The target was a bacterial carbon-nitrogen hydrolase family protein: MRGKLKILAYQPLITQVKSAAQKRAHVRNIVQFLEASCQQEPDIDLILLPELTTIEYSANSFANLSELTEPLLGETFTEMATLAKKVGCAVSYGFPQVKNGSYFISQAVVGPSGECVANYSKLHLAQFGASMEQEYFSRGSKLAVFEWEGVRFGIIICYDFRFSELIRVLVNTHQVDVILHPVAFTKDGSFASWHHFAICRALEYQVYFLSINRAGEMWGNSILCPPWIDDHVQPTILSEKEEAHLFIIDKNSIRAARETYPFRLDKLADYTALEIGDRD

The starting design was a 72-residue minibinder: NKFIDDLIELTEDTIDSAKQMAAHLEISLQWLKDGEIEEAQVMLDEVAESAEYLVNWFAKRLQEIYEAEAAS

Folding the sequences together gives this model.
Amino acid sequence: MRGKLKILAYQPLITQVKSAAQKRAHVRNIVQFLEASCQQEPDIDLILLPELTTIEYSANSFANLSELTEPLLGETFTEMATLAKKVGCAVSYGFPQVKNGSYFISQAVVGPSGECVANYSKLHLAQFGASMEQEYFSRGSKLAVFEWEGVRFGIIICYDFRFSELIRVLVNTHQVDVILHPVAFTKDGSFASWHHFAICRALEYQVYFLSINRAGEMWGNSILCPPWIDDHVQPTILSEKEEAHLFIIDKNSIRAARETYPFRLDKLADYTALEIGDRD
Amino acid sequence: NKFIDDLIELTEDTIDSAKQMAAHLEISLQWLKDGEIEEAQVMLDEVAESAEYLVNWFAKRLQEIYEAEAAS
Repeated sequence: MRGKLKILAYQPLITQVKSAAQKRAHVRNIVQFLEASCQQEPDIDLILLPELTTIEYSANSFANLSELTEPLLGETFTEMATLAKKVGCAVSYGFPQVKNGSYFISQAVVGPSGECVANYSKLHLAQFGASMEQEYFSRGSKLAVFEWEGVRFGIIICYDFRFSELIRVLVNTHQVDVILHPVAFTKDGSFASWHHFAICRALEYQVYFLSINRAGEMWGNSILCPPWIDDHVQPTILSEKEEAHLFIIDKNSIRAARETYPFRLDKLADYTALEIGDRD
Repeated sequence: NKFIDDLIELTEDTIDSAKQMAAHLEISLQWLKDGEIEEAQVMLDEVAESAEYLVNWFAKRLQEIYEAEAAS
């Protein structure tokens, strides 16, 4: 069992993707880039792509979801499965998913055998700032947890991370060590808090927390958070540009943080039974 | 020849999609035999949704290729 995994986090530029033809060309370009990247970087274990990888995050693309959505085993899945087989790793990608006529903001993970490893539909739809997701999408109803190369992963999407109760269940009940957090964060009023929340989630639950965004002047700044931060270890923050970054997951770093700072051993069994103390 | 190249690509992509569905049916079949009924049912529903989509997608893509050739 290896203690270290190589994650290729790709922050792609996603523009002019409003039609099925544009989607096909866009996916082909992503696959070609990733094939080339994996030839340069051997032994990648997982490729991480952002929320709604296949389409532009815009009102225009959302108005055309009937043309842009796919079922789980659609053409994008087939392209990503071919990529996964060819490079020998898992691929996590976002797409607008159709199920029984309803649309979901979904992530799929496909393994190197071409098998679907996980499929998650976003639980919390954003309807504020630049976001209008509740007008176009339905919420999911299930958690996504999977094990890959001896590491347990949880998937959440964008706005989901604002709800600590969700992360608590993934970590405490389902023993997740790494949270994959594909996002589409544009520079609106909520952008400045993103990194603070991501860092907080990683530190308070002592897990890796990997947020990956699309590129662009109003986007970018993907953040890859370790389970502890000090004078020697800091989060990795990407630029606003299209780039791929190789990130190492080390289970020993998780264990070391938990042994040094034993939050799980020190917490109370039940905080709800506590009384407010007497002022006298 | 763009027309022929487009037909080859569509045919290959459709074959690959069909193989993915068959592979996931095989997984679902093994789950059924192993008594993993709930997991199998979820995957069978996904395959059914995907198969309906594939038929419509293939027909639409084929028509687009024919129309592009007729316009050239």

The site centred on the target's loop from Glu70 to Gly74 and the helix after it, which carries Glu75, Phe77 and Thr78. Around these lay the target's helical Arg24 and Arg28, a strand and loop at Lys99 and Asn100, and a loop from Ser113 to Cys116. The binder met this surface with two helices. All structures and changes in binding described here were computed, and none was measured. Each variant was compared with the reference, the best design up to that round.

In round 1, V42W+Y53Q was predicted to impair binding severely. On binder helix 2, Tyr53 had lain against the target's Glu70, Pro71 and Glu75, hydrogen-bonding to the last, while Val42 only grazed target Lys142. The variant could not be placed reliably on the target. Loss of the aromatic ring was a plausible cause, though the bulky tryptophan may have contributed.

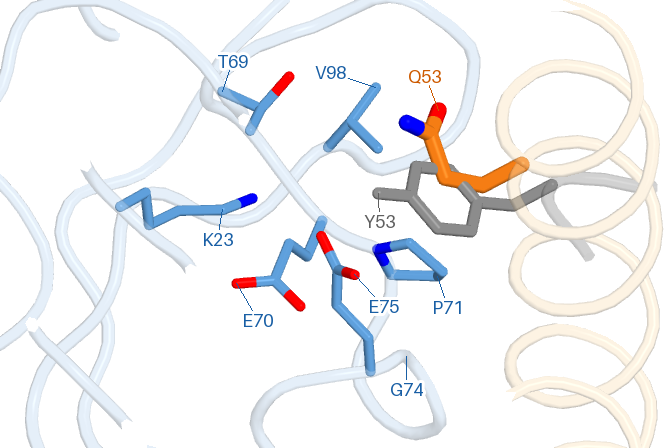
Y53Q is shown with the old side chain in gray, the new one in orange and target residues, including Glu70, Pro71 and Glu75, in blue. Only one of the repeated predictions is pictured each time, with dashes for its possible hydrogen bonds; only those that persist from model to model count as bonds in the text.

The W57T variant of round 2 was expected to bind far more strongly than the reference, and replaced it. Binder Trp57 had packed against target Glu75, which the smaller threonine hardly reached. Binder Arg61 gained a salt bridge to Glu75, while binder Tyr53 gave up its contacts there and picked up target Gly74. Removing the large indole probably freed the carboxylate for a charged partner.

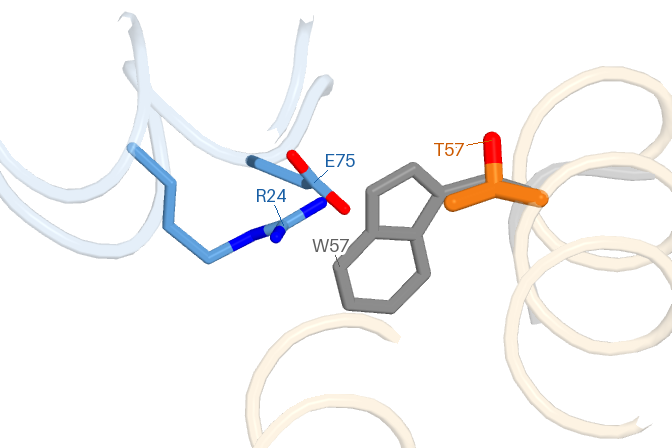
W57T is shown beside target Arg24 and Glu75.

Introducing Q20D in round 3 gave looser predicted binding. On binder helix 1, Gln20 had rested against target Phe77 and Thr78. Aspartate kept that packing and added a hydrogen bond to Thr78, so the contacts did not explain the loss. One possibility was the cost of holding a charge beside an aromatic ring, partly away from water.

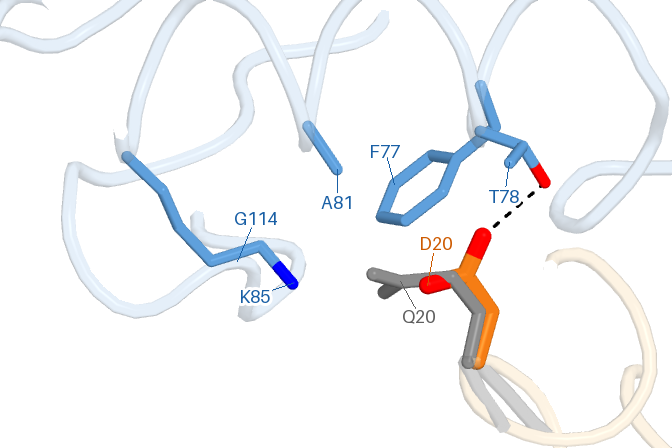
Q20D is shown with target Phe77, Thr78 and Ala81.

In round 4, D13E+H24F greatly weakened modelled binding and left no dependable pose. Binder Asp13 had formed a salt bridge with target Arg28. Further along helix 1, His24 had nestled among the target's Leu73, Phe77 and Glu115 and hydrogen-bonded to the backbone of Cys116. Glutamate retains the charge, whereas phenylalanine cannot make that bond, but this round could not separate their effects.

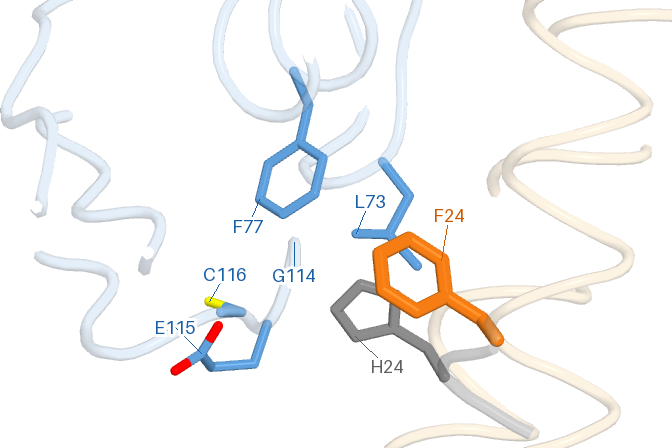
H24F is shown among target Leu73, Phe77, Glu115 and Cys116.

The T11I+S17R variant of round 5 was predicted to bind far more weakly than the reference, with no clear placement. Binder Thr11 had made no lasting target contact, while Ser17 had hydrogen-bonded to target Thr78. A long arginine may not have fitted the serine's space, although an effect of Ile11 on the binder itself remained possible.

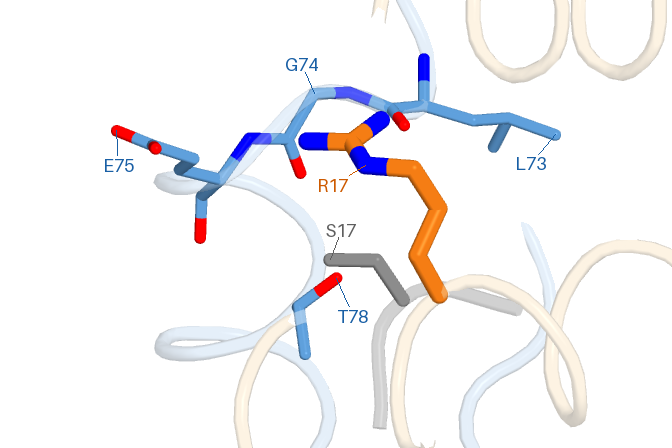
S17R is laid onto the earlier design's pose, near target Leu73, Gly74, Glu75 and Thr78.

With E46K+Y53Q in round 6, computed binding became much looser and the pose uncertain. Binder Glu46 had touched target Leu72, and binder Tyr53 had covered target Glu70, Pro71 and Gly74. Reversing a charge near target Lys99 could have hurt, as could losing the ring. Both variants containing Y53Q fared badly, but neither isolated it.

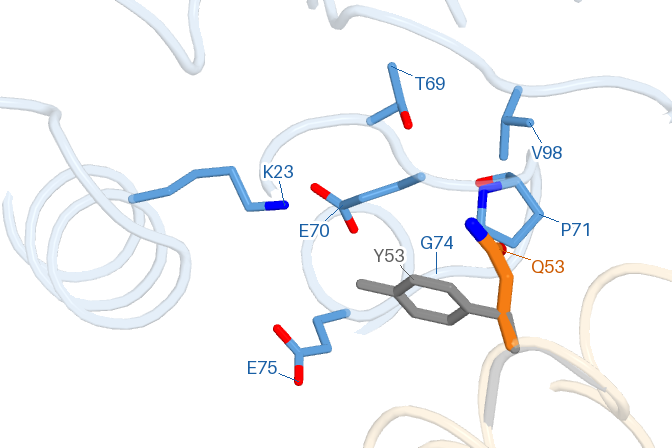
Y53Q is laid onto the earlier design's pose, beside target Glu70, Pro71 and Gly74.

In round 7, H24S+E46T was predicted to impair binding sharply, and no convincing complex emerged. Serine was probably too short to reach the target's Cys116 backbone as binder His24 had. Threonine at binder position 46 may also have disturbed the contact with target Leu72.

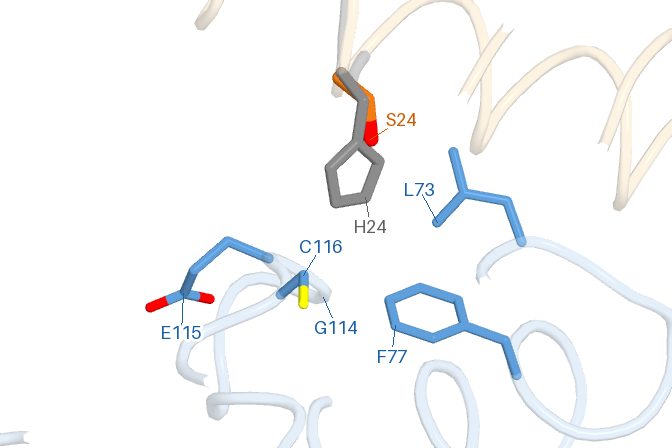
H24S is laid onto the earlier design's pose, facing target Leu73, Phe77 and Cys116.

The K60R variant of round 8 was expected to bind on par with the reference and was not kept. Lys60, on binder helix 2, had only brushed target Glu67, and arginine found no steady partner. Exchanging positive side chains at this edge appeared to matter little.

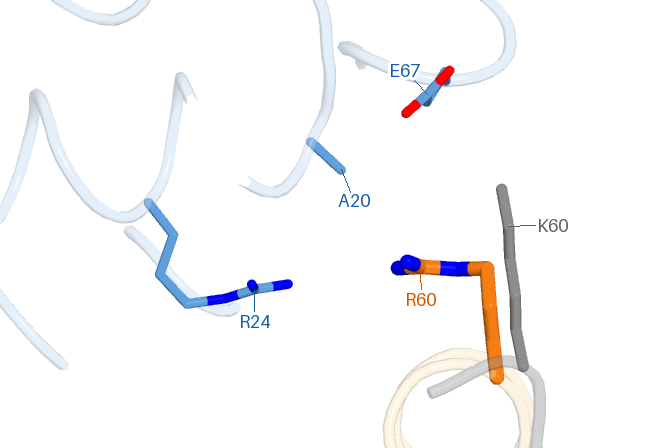
K60R is shown with target Ala20, Arg24 and Glu67.

Introducing H24F alone in round 9 gave far looser predicted binding, again without a reliable pose. This substitution was therefore enough to reproduce the setback of round 4. Phenylalanine offers a ring to target Leu73 and Phe77, but it is larger than histidine and has no nitrogen to engage the Cys116 backbone. The site seemed to need a compact, polar ring.

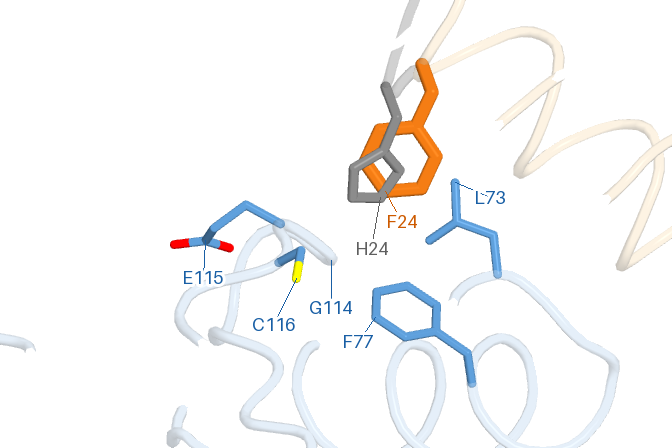
H24F is shown against target Leu73, Phe77 and Gly114 to Cys116.

In round 10, E49H+R61K greatly impaired modelled binding, leaving the binder's position unresolved. Binder Glu49 had lain along target Lys99 and hydrogen-bonded to the backbone of Asn100. Binder Arg61 had paired with target Glu75 while packing against the like-charged Arg24. Either substitution could have loosened the hold of helix 2.

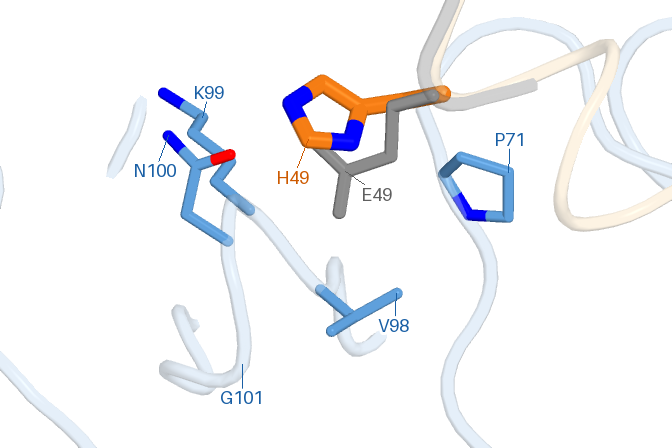
E49H is laid onto the earlier design's pose, near target Val98, Lys99 and Asn100.

The A23L variant of round 11 was predicted to bind more strongly than the reference, and A23L was carried forward with W57T. Ala23, on binder helix 1, had no stable contact, whereas leucine reached target Gly114. Glycine leaves the loop's backbone accessible, which probably suited a longer nonpolar side chain.

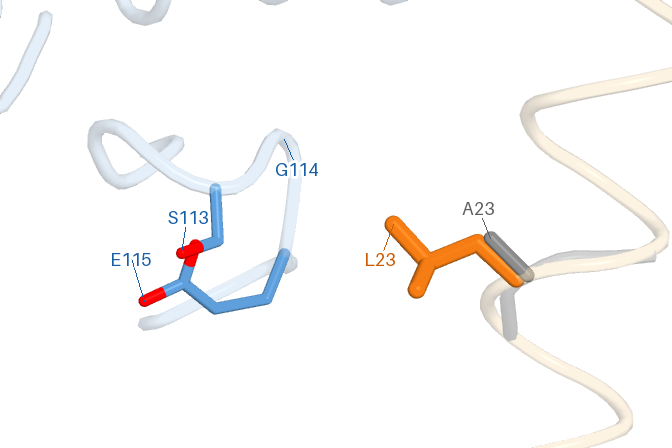
A23L is shown beside target Ser113, Gly114 and Glu115.

With H24T+R61Q in round 12, computed binding was far looser and no pose could be trusted. Threonine lacks the ring that binder His24 had set against target Leu73 and Phe77. Glutamine at binder position 61 would ease repulsion from target Arg24 and Arg28 but forfeit the salt bridge to Glu75. The share of each was unknown.

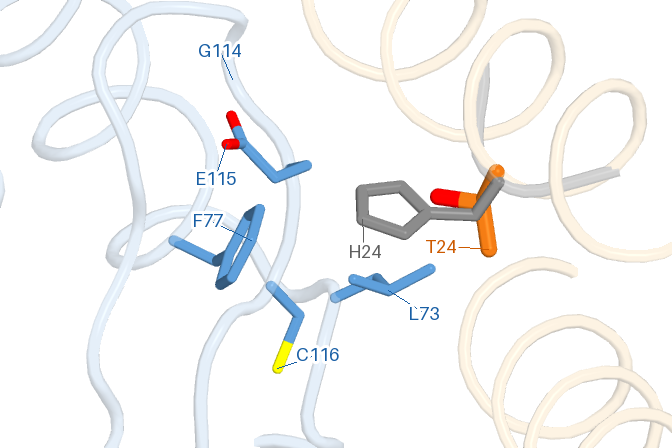
H24T is laid onto the earlier design's pose, among target Leu73, Phe77 and Glu115.

In round 13, S17R+H24N was predicted to weaken binding drastically, with no credible placement. It altered the binder residues that had hydrogen-bonded to target Thr78 and Cys116. Asparagine can mimic some of histidine's hydrogen bonding, but with Arg17 also present, it could not be judged separately.

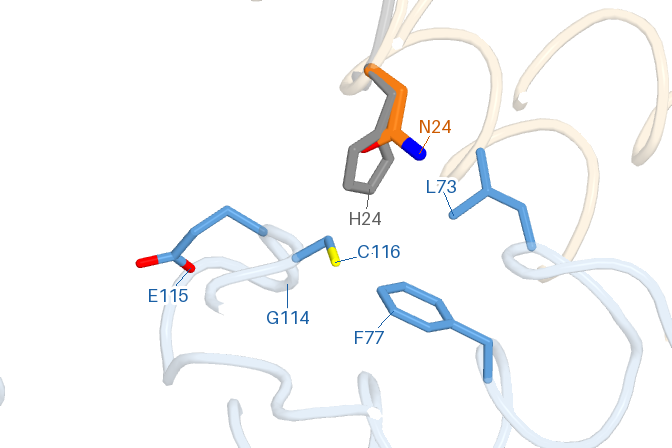
H24N is laid onto the earlier design's pose, near target Phe77, Glu115 and Cys116.

The D16E+M21L variant of round 14 was expected to bind more strongly than the reference, and both substitutions were kept. On binder helix 1, Met21 had by then only skimmed target Leu73, whereas Leu21 packed against it. Binder residue 16 stayed at the fringe of target Thr78. Better hydrophobic fit was the likelier explanation, though neither substitution was tried alone.

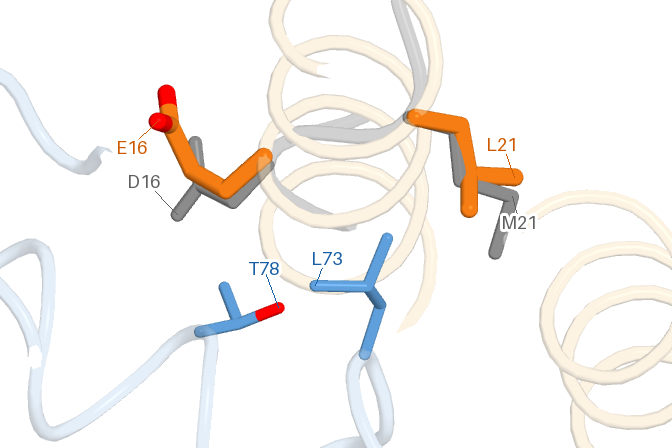
D16E+M21L is shown with target Leu73 and Thr78.

Introducing V42E in round 15 left predicted binding about steady, and the reference stood. Binder Val42 had scarcely met target Lys142, while glutamate formed a salt bridge with it. Such a peripheral pair may gain little because water competes for both charges.

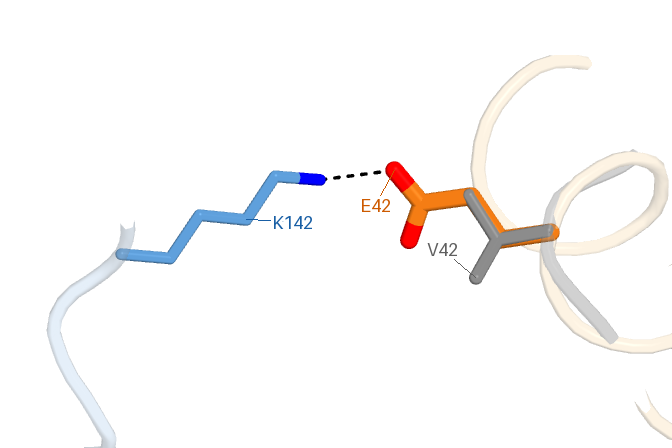
V42E is shown beside target Lys142.

In round 16, D13Y+E49Y impaired modelled binding. Binder Tyr13 traded the salt bridge with target Arg28 for packing on Glu75 and Thr78 and a hydrogen bond to the Glu75 backbone. Binder Tyr49 lay against target Pro71 and Val98, abandoning Lys99 and Asn100. Together, the new contacts apparently did not repay those lost.

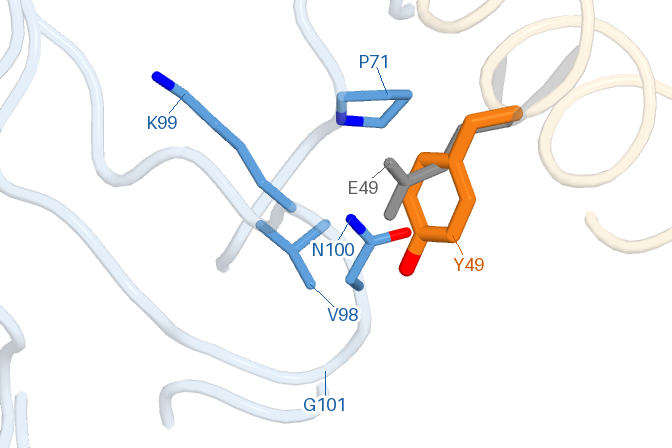
E49Y is shown with target Pro71, Val98, Lys99 and Asn100.

The best design of the series, predicted to bind far better than the start and with a confidently modelled interface, carried D16E+M21L+A23L+W57T: NKFIDDLIELTEDTIESAKQLALHLEISLQWLKDGEIEEAQVMLDEVAESAEYLVNTFAKRLQEIYEAEAAS

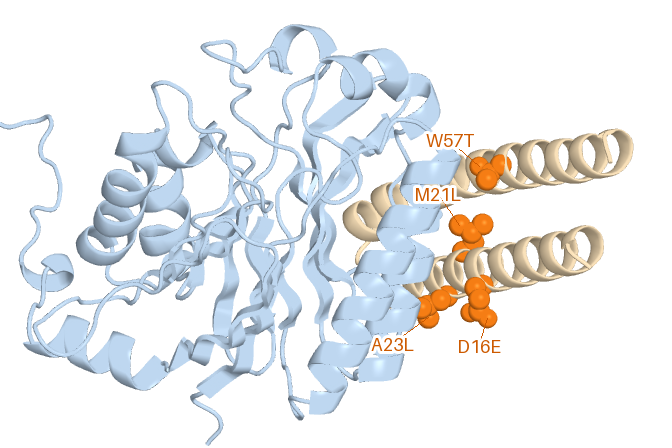
The whole final complex is shown with the target in pale blue, the binder in pale orange and side chains that differ from the start as orange spheres.

On binder helix 1, the predictions favored histidine at 24, packed against target Leu73 and Phe77 and bonded to the Cys116 backbone. Every variant lacking it fared far worse, although only H24F was tried alone. Around it they favored leucine at 23 for target Gly114, probably leucine at 21 for target Leu73, and glutamine over aspartate at 20. On helix 2 they favored a small threonine over tryptophan at 57, opposite target Glu75, though the salt bridge from binder Arg61 was absent from the final model.

On the weaker evidence of paired substitutions, the predictions also favored keeping an acid at binder position 13 for target Arg28, a small hydroxyl at 17 for Thr78, glutamates at 46 and 49 for Leu72 and the Lys99 region, an aromatic ring at 53 over Pro71, and arginine at 61. The substitutions V42E and K60R offered no predicted gain. The main things to avoid were replacing binder His24, restoring bulk at 57, and assuming that an added hydrogen bond or salt bridge would tighten predicted binding.